Shaping a minibinder against 5-hydroxyisourate hydrolase

The target is 5-hydroxyisourate hydrolase from core chlorophytes, a group of green algae; the sequence may cover just one domain.

Target sequence: MFGGAGEPGPPPAPAAAARADAPPLRSPITTHVLDTCLGRPAPGVGVTLARLAPGSAAAWELVAAGATNRDGRIPDLLPPADWVQPGHYRITFDVAEYQARCAAEQPAFFGPAASGGPARRFYPSVSVEFEIQPQQAREHFHVPLTWNPFGYSTYRGS

The site spans strands bearing H32, L34, T146 and N148, neighbouring loops bearing T36, C37, R73, F150 and Y155, and a helix bearing F109. The binder has 72 residues and meets it mainly through strands.

Starting binder: GENDKEYLNVVLIKDGDDIIPEKNVHVFNEKGELISFQQHVELSEVESVEEVEVVDEDEDIIMLRFKVTLKQ

In silico complex, binder last:
Amino acid sequence: MFGGAGEPGPPPAPAAAARADAPPLRSPITTHVLDTCLGRPAPGVGVTLARLAPGSAAAWELVAAGATNRDGRIPDLLPPADWVQPGHYRITFDVAEYQARCAAEQPAFFGPAASGGPARRFYPSVSVEFEIQPQQAREHFHVPLTWNPFGYSTYRGS
Amino acid sequence: GENDKEYLNVVLIKDGDDIIPEKNVHVFNEKGELISFQQHVELSEVESVEEVEVVDEDEDIIMLRFKVTLKQ
């Protein structure tokens, strides 16, 4: 007689047990904007997230939009989830609007070149493209920006 | 003069136990004007450090603000 009846143990809780090392769910795509001119997180930076339409080289579909908080972050850019739609993404930072607002608030730091005229700004916006492969759909994608009026950097963070 | 204060807002990248400066360092005076652009600032270029502040930090980076006097 095969005994197989001896394994009545409850299955692990589905997602929770399988993800015991995972923190609480958050937006699967996050960002962080740092202002290296003023030396602070950059609050109020407008951010748009787009995904290239399938089969297209140029048709971008808006996925999300928001603005950075006082910590330079947008914790709710996408709804909290442990899955993200694979695809070709573009995140865009409205650094020109931010610079203009900073110049109005702190004119000494940005001077006349930052007075909001488009011809006086170097970066009208900053865009970073990245891809999420189907095998990565349960990974987290942190795409931050370090920025000042003269340069920027980005990297894939945690 | 030497009474002018300068700021280094430096992003350091965490790589395990190592900390690596971001490649491009911009130096600003108290008015926010760019004074210098360098790959990094060497200790030999700094005459004195008055303040160091952690202005932001996460799992990947630390941003420090140094209030310094540079040589020359």

Every structure and outcome here is a computer prediction, not a measurement. Each trial makes swaps in the binder and is compared with the baseline, the best design so far.

Trial 1. How do G32E, V55I and R65L affect the thermodynamic favourability of binding? Result: it is predicted to go down. In the baseline, loop residue G32 grazes target C37 and F109, strand residue V55 rests on target G39, and R65 brushes target L38. The variant has no reliable placement, so no single swap can be blamed.

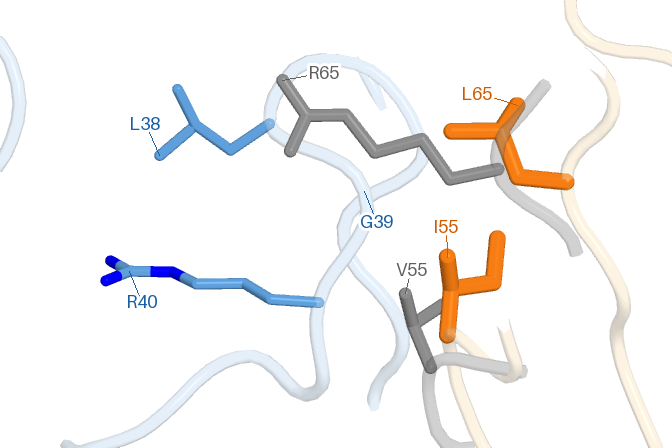
V55I and R65L near target L38, G39 and R40, overlaid on the earlier pose, with old side chains gray, new ones orange and target residues blue. The close-ups each come from a single predicted structure, whose polar contacts are dashed; the text goes by what most predictions agree on, which may be fewer bonds.

Trial 2. How would you rate V11L, F28Y and E57I? Result: most likely harmful to predicted binding. Binder V11 packs against target T146 and F28 against target C37, N148 and F150, while E57 has no steady partner. Extra bulk at the first two might crowd the fit, but the variant's position is too uncertain to tell.

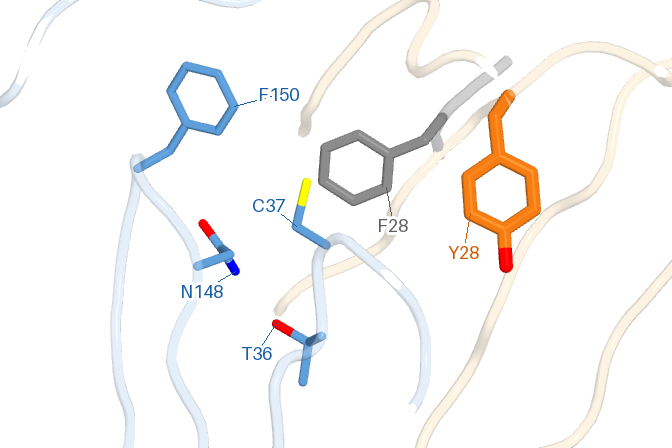
F28Y beside target T36, C37, N148 and F150.

Trial 3. Does D58E sacrifice binding strength? Result: yes, predicted strength is sacrificed. On the fourth strand, binder D58 hydrogen-bonds to target H32 and forms a salt bridge with target R73. Glutamate keeps the charge but adds a carbon, and the model finds no dependable pose. Reach, then, seems to matter as well as charge.

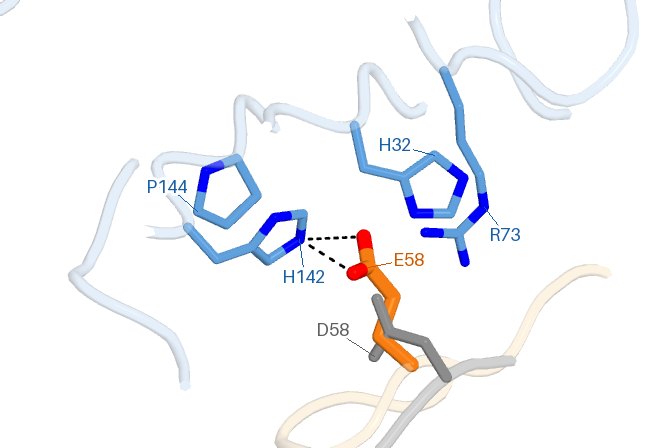
D58E beside target H32, R73 and H142.

Trial 4. Is I13Y a gain or a loss for binding? Result: seemingly a gain, as modelled. On the first strand, isoleucine has no steady contact, whereas tyrosine reaches target Y155. Aromatic packing plausibly outweighs the hydrogen bond lost between binder E22 and target T146. I13Y joins the baseline.

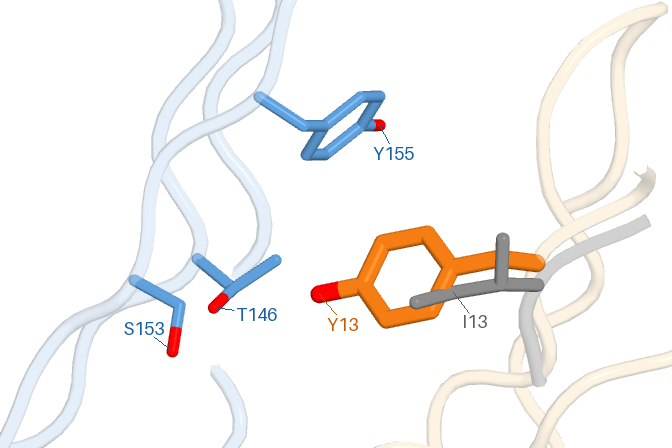
I13Y beside target T146, S153 and Y155.

Trial 5. What do F28L, D58F and M63L do to the favourability of binding? Result: the prediction drops sharply. Together they remove the ring at binder 28, the charge facing target R73, and the methionine lying across target L34, T36, G39 and R40. With no trustworthy pose, their shares cannot be separated.

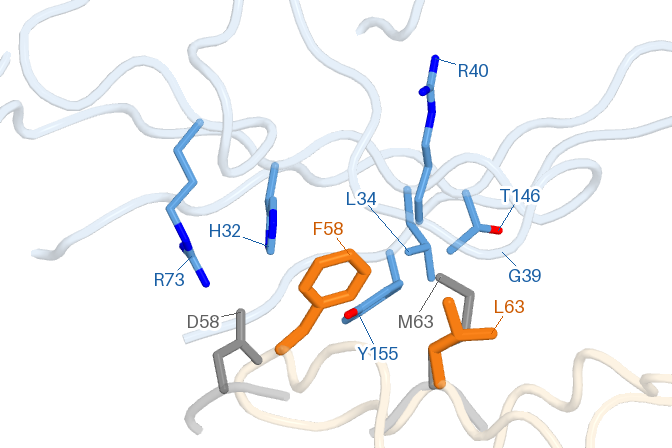
D58F and M63L near target H32, L34, G39, R40 and R73.

Trial 6. How does Q39E rate as a modification? Result: most likely neutral for predicted binding. Neither glutamine nor glutamate at this third-strand position holds a target contact, which probably explains why the new charge matters little. The baseline stays.

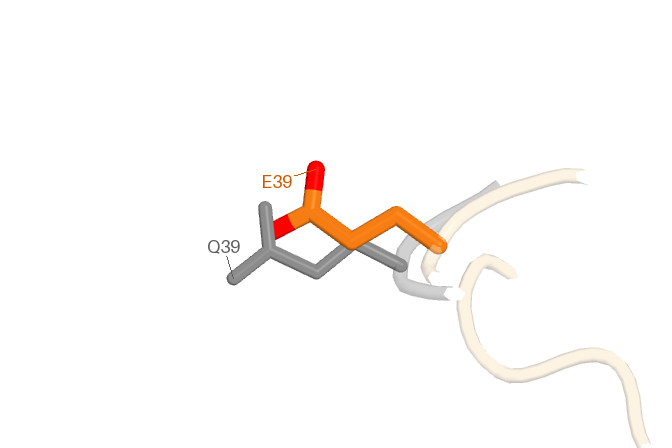
Q39E, with no target residue near enough to draw.

Trial 7. Do H26Y, E30T and M63F cost binding strength? Result: no, computed strength improves. Binder Y26 still packs against target N148 and F150, though without histidine's hydrogen bond, and position 30 only grazes target F109 either way. On the fifth strand, F63 keeps methionine's partners and adds target D35. Binder V55 gains target R40, while binder R65 loses a hydrogen bond to the backbone of target L38. A broad ring may cover the surface around target G39 well, but no swap is isolated. All three carry forward.

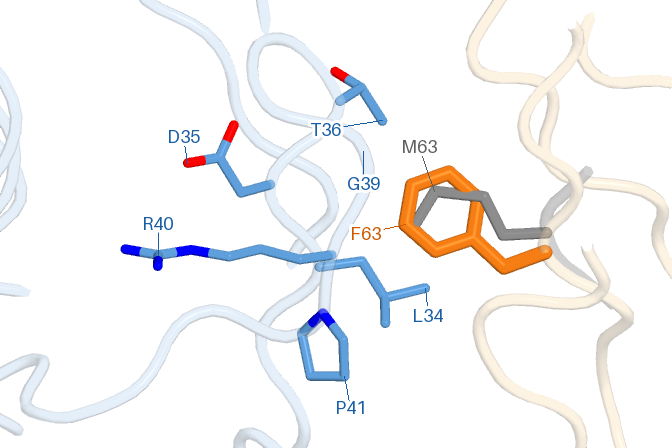
M63F beside target L34, D35, T36, G39 and R40.

Trial 8. Would you call F28V, D58S and E59H a gain or a loss? Result: seemingly a predicted loss. Binder V28 gives up target C37, N148 and F150, S58 loses the hydrogen bond and salt bridge, and H59 only skims target S158, where glutamate packed. The binder shifts, and its F37 replaces its Y26 and L34 against target F150. That apparently cannot repay the lost contacts.

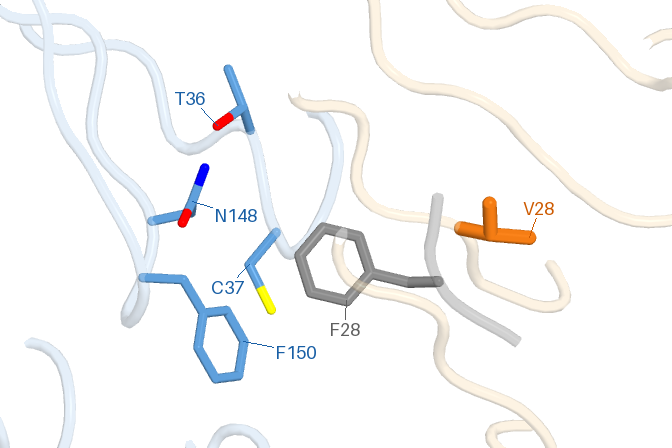
F28V beside target T36, C37, N148 and F150.

Trial 9. How does F63I affect the favourability of binding? Result: it falls steeply in the model. Phenylalanine spans target L34, D35, T36, G39 and R40; with isoleucine, no convincing complex emerges. Both are hydrophobic, so the shorter, branched shape is the likely trouble.

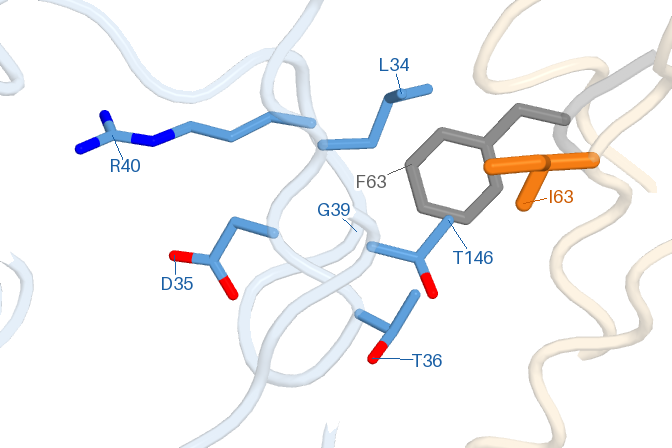
F63I beside target L34, D35, T36, G39 and R40.

Trial 10. What rating would you give Y26A with E59D? Result: most likely neutral, by prediction. Alanine gives up tyrosine's packing on target N148 and F150, and aspartate draws back from target S158. Binder F28 also leaves target N148. However, binder F37 gains target F150, and binder V11 and E22 engage target T146, perhaps compensating. Neither swap is kept.

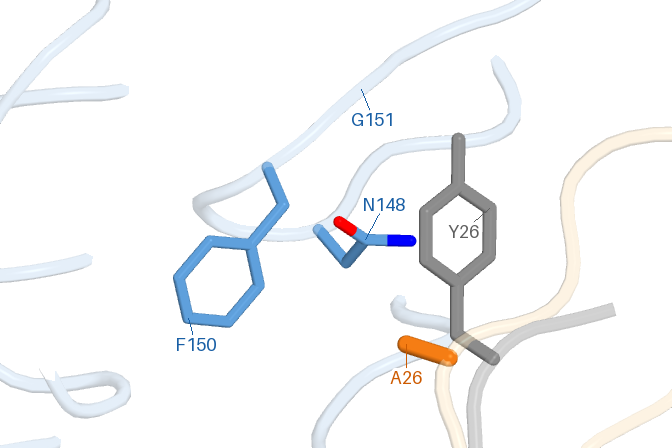
Y26A beside target N148, F150 and G151.

Trial 11. Do N24F and Y26A sacrifice binding strength? Result: no, predicted strength improves greatly. On the second strand, F24 packs against target T36, where asparagine had no steady contact, and A26 merely brushes target C37. The pose shifts: binder V11 packs on target T146, binder Y13 hydrogen-bonds to it, and the backbone of binder G32 bonds to target Q106. Binder N9 and F28 lose some packing. Since Y26A appeared in a neutral pair, the new ring looks important, though it may need the room alanine leaves. Both swaps enter the baseline.

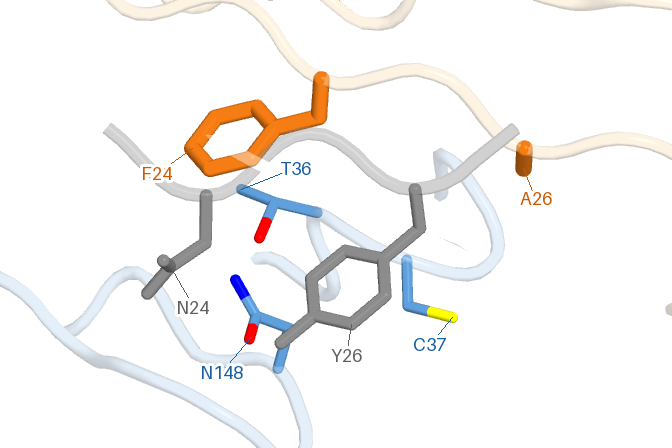
N24F and Y26A near target T36, C37 and N148, with the two binders overlaid.

Trial 12. In your view, is F63V a gain or a loss? Result: seemingly a large loss in computed binding. The ring still covers target L34, T36, G39 and R40 in the baseline, and valine yields no settled pose. Like isoleucine, it branches close to the backbone and probably cannot span this patch.

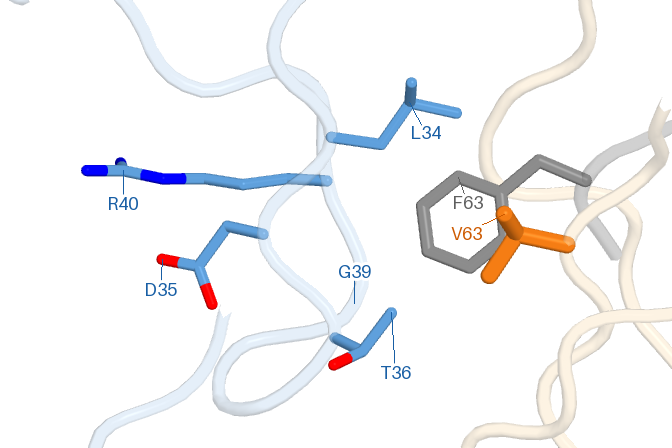
F63V beside target L34, T36, G39 and R40.

Trial 13. How does the favourability of binding respond to I35E, S36R and F37V? Result: it is predicted to fall a long way. Binder 35 and 36 lose only glancing contact with target F109. Their third-strand neighbour F37 touches target T36, C37, F109, N148 and F150, of which valine keeps just F150. Binder Q39 also loses its bond to the backbone of target F150, and binder D56 its salt bridge with target R73. The missing ring is the leading suspect, though it is not tested alone.

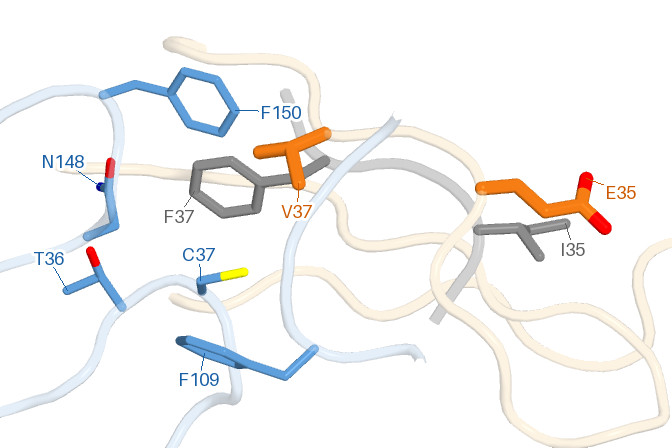
F37V and I35E near target T36, C37, F109, N148 and F150.

Trial 14. How would you rate Y13I? Result: most likely harmful, according to the model. In this pose isoleucine does reach target Y155, but it has no hydroxyl to hydrogen-bond with target T146. Tyrosine has now won in both directions, suggesting that its length and polar tip suit this spot.

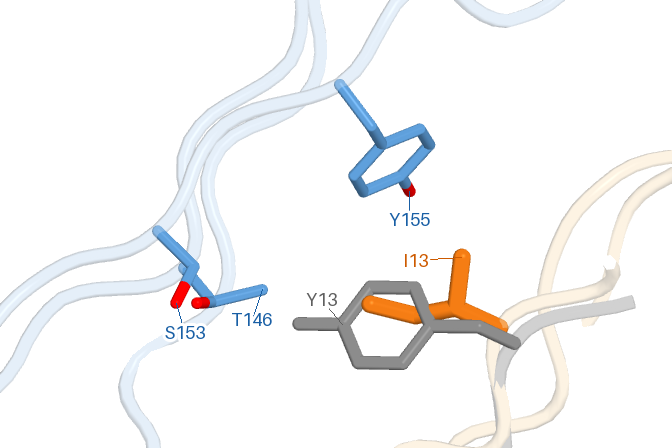
Y13I beside target T146, S153 and Y155.

Trial 15. Do Q39I, F63H and R65S give up binding strength? Result: yes, a great deal of predicted strength. Binder Q39 now hydrogen-bonds to the backbone of target F150, which isoleucine's side chain cannot do. Histidine puts a smaller, polar ring at binder 63, and serine replaces an arginine that only skims target L38 and G39. The variant cannot be placed reliably, so the cause stays open.

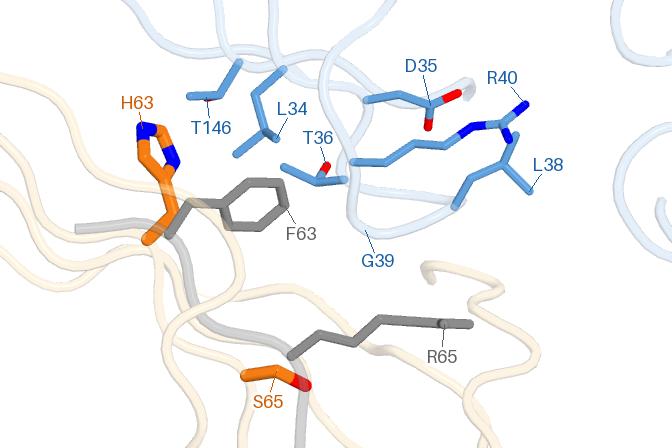
F63H and R65S near target L34, T36, L38, G39 and R40.

Trial 16. Are E22L and D58N together a gain or a loss? Result: seemingly a loss in modelled binding. Binder L22 cannot keep glutamate's hydrogen bond to target S153, and uncharged N58 forfeits the salt bridge with target R73. Binder V11 and Y13 also lose their packing and hydrogen bond, respectively, at target T146. Either swap could be responsible.

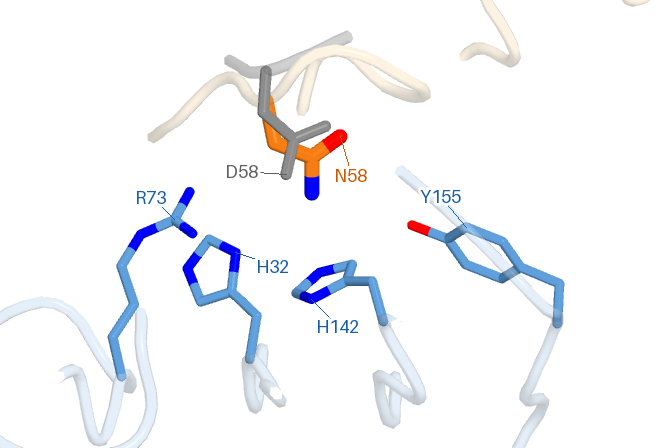
D58N beside target H32, R73, H142 and Y155.

The best design is that of trial 11, carrying I13Y, N24F, Y26A, E30T and M63F. It is predicted to bind far better than the start, and its modelled interface is confident.

Final binder: GENDKEYLNVVLYKDGDDIIPEKFVAVFNTKGELISFQQHVELSEVESVEEVEVVDEDEDIIFLRFKVTLKQ

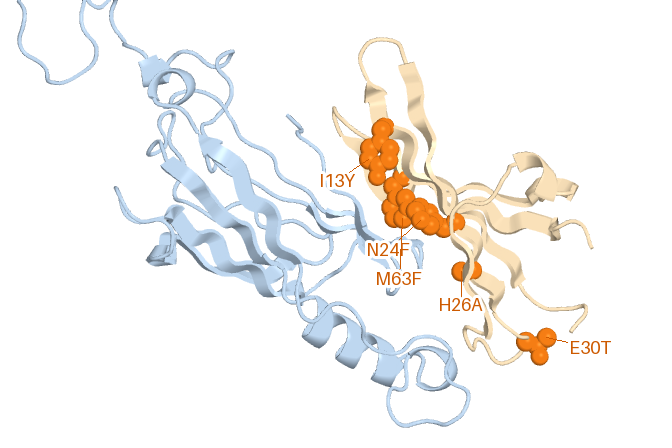
The final complex, with the target pale blue, the binder pale orange and side chains changed from the start as orange spheres.

What does this target want from a binder? The predictions favour aromatic side chains at the heart of the interface: phenylalanine at binder 63 across target L34, T36, G39 and R40, and tyrosine at binder 13 between target T146 and Y155. Grouped swaps also point to phenylalanine at binder 24 against target T36, with alanine at 26, and at binder 37 between target F109 and F150.

Around these rings, the predictions favour well-placed polar groups, especially aspartate at binder 58 facing target R73. The final model also pairs binder D56 with target H32 and R73, binder E22 with target S153, binder Q39 with the backbone of target F150, and binder D60 with target S158, while binder L34 packs on target F109 and F110. The predictions argue most clearly against short, branched side chains at binder 63, isoleucine at 13 and the longer glutamate at 58, and more tentatively against shrinking 37 or removing the charges at 22 and 58.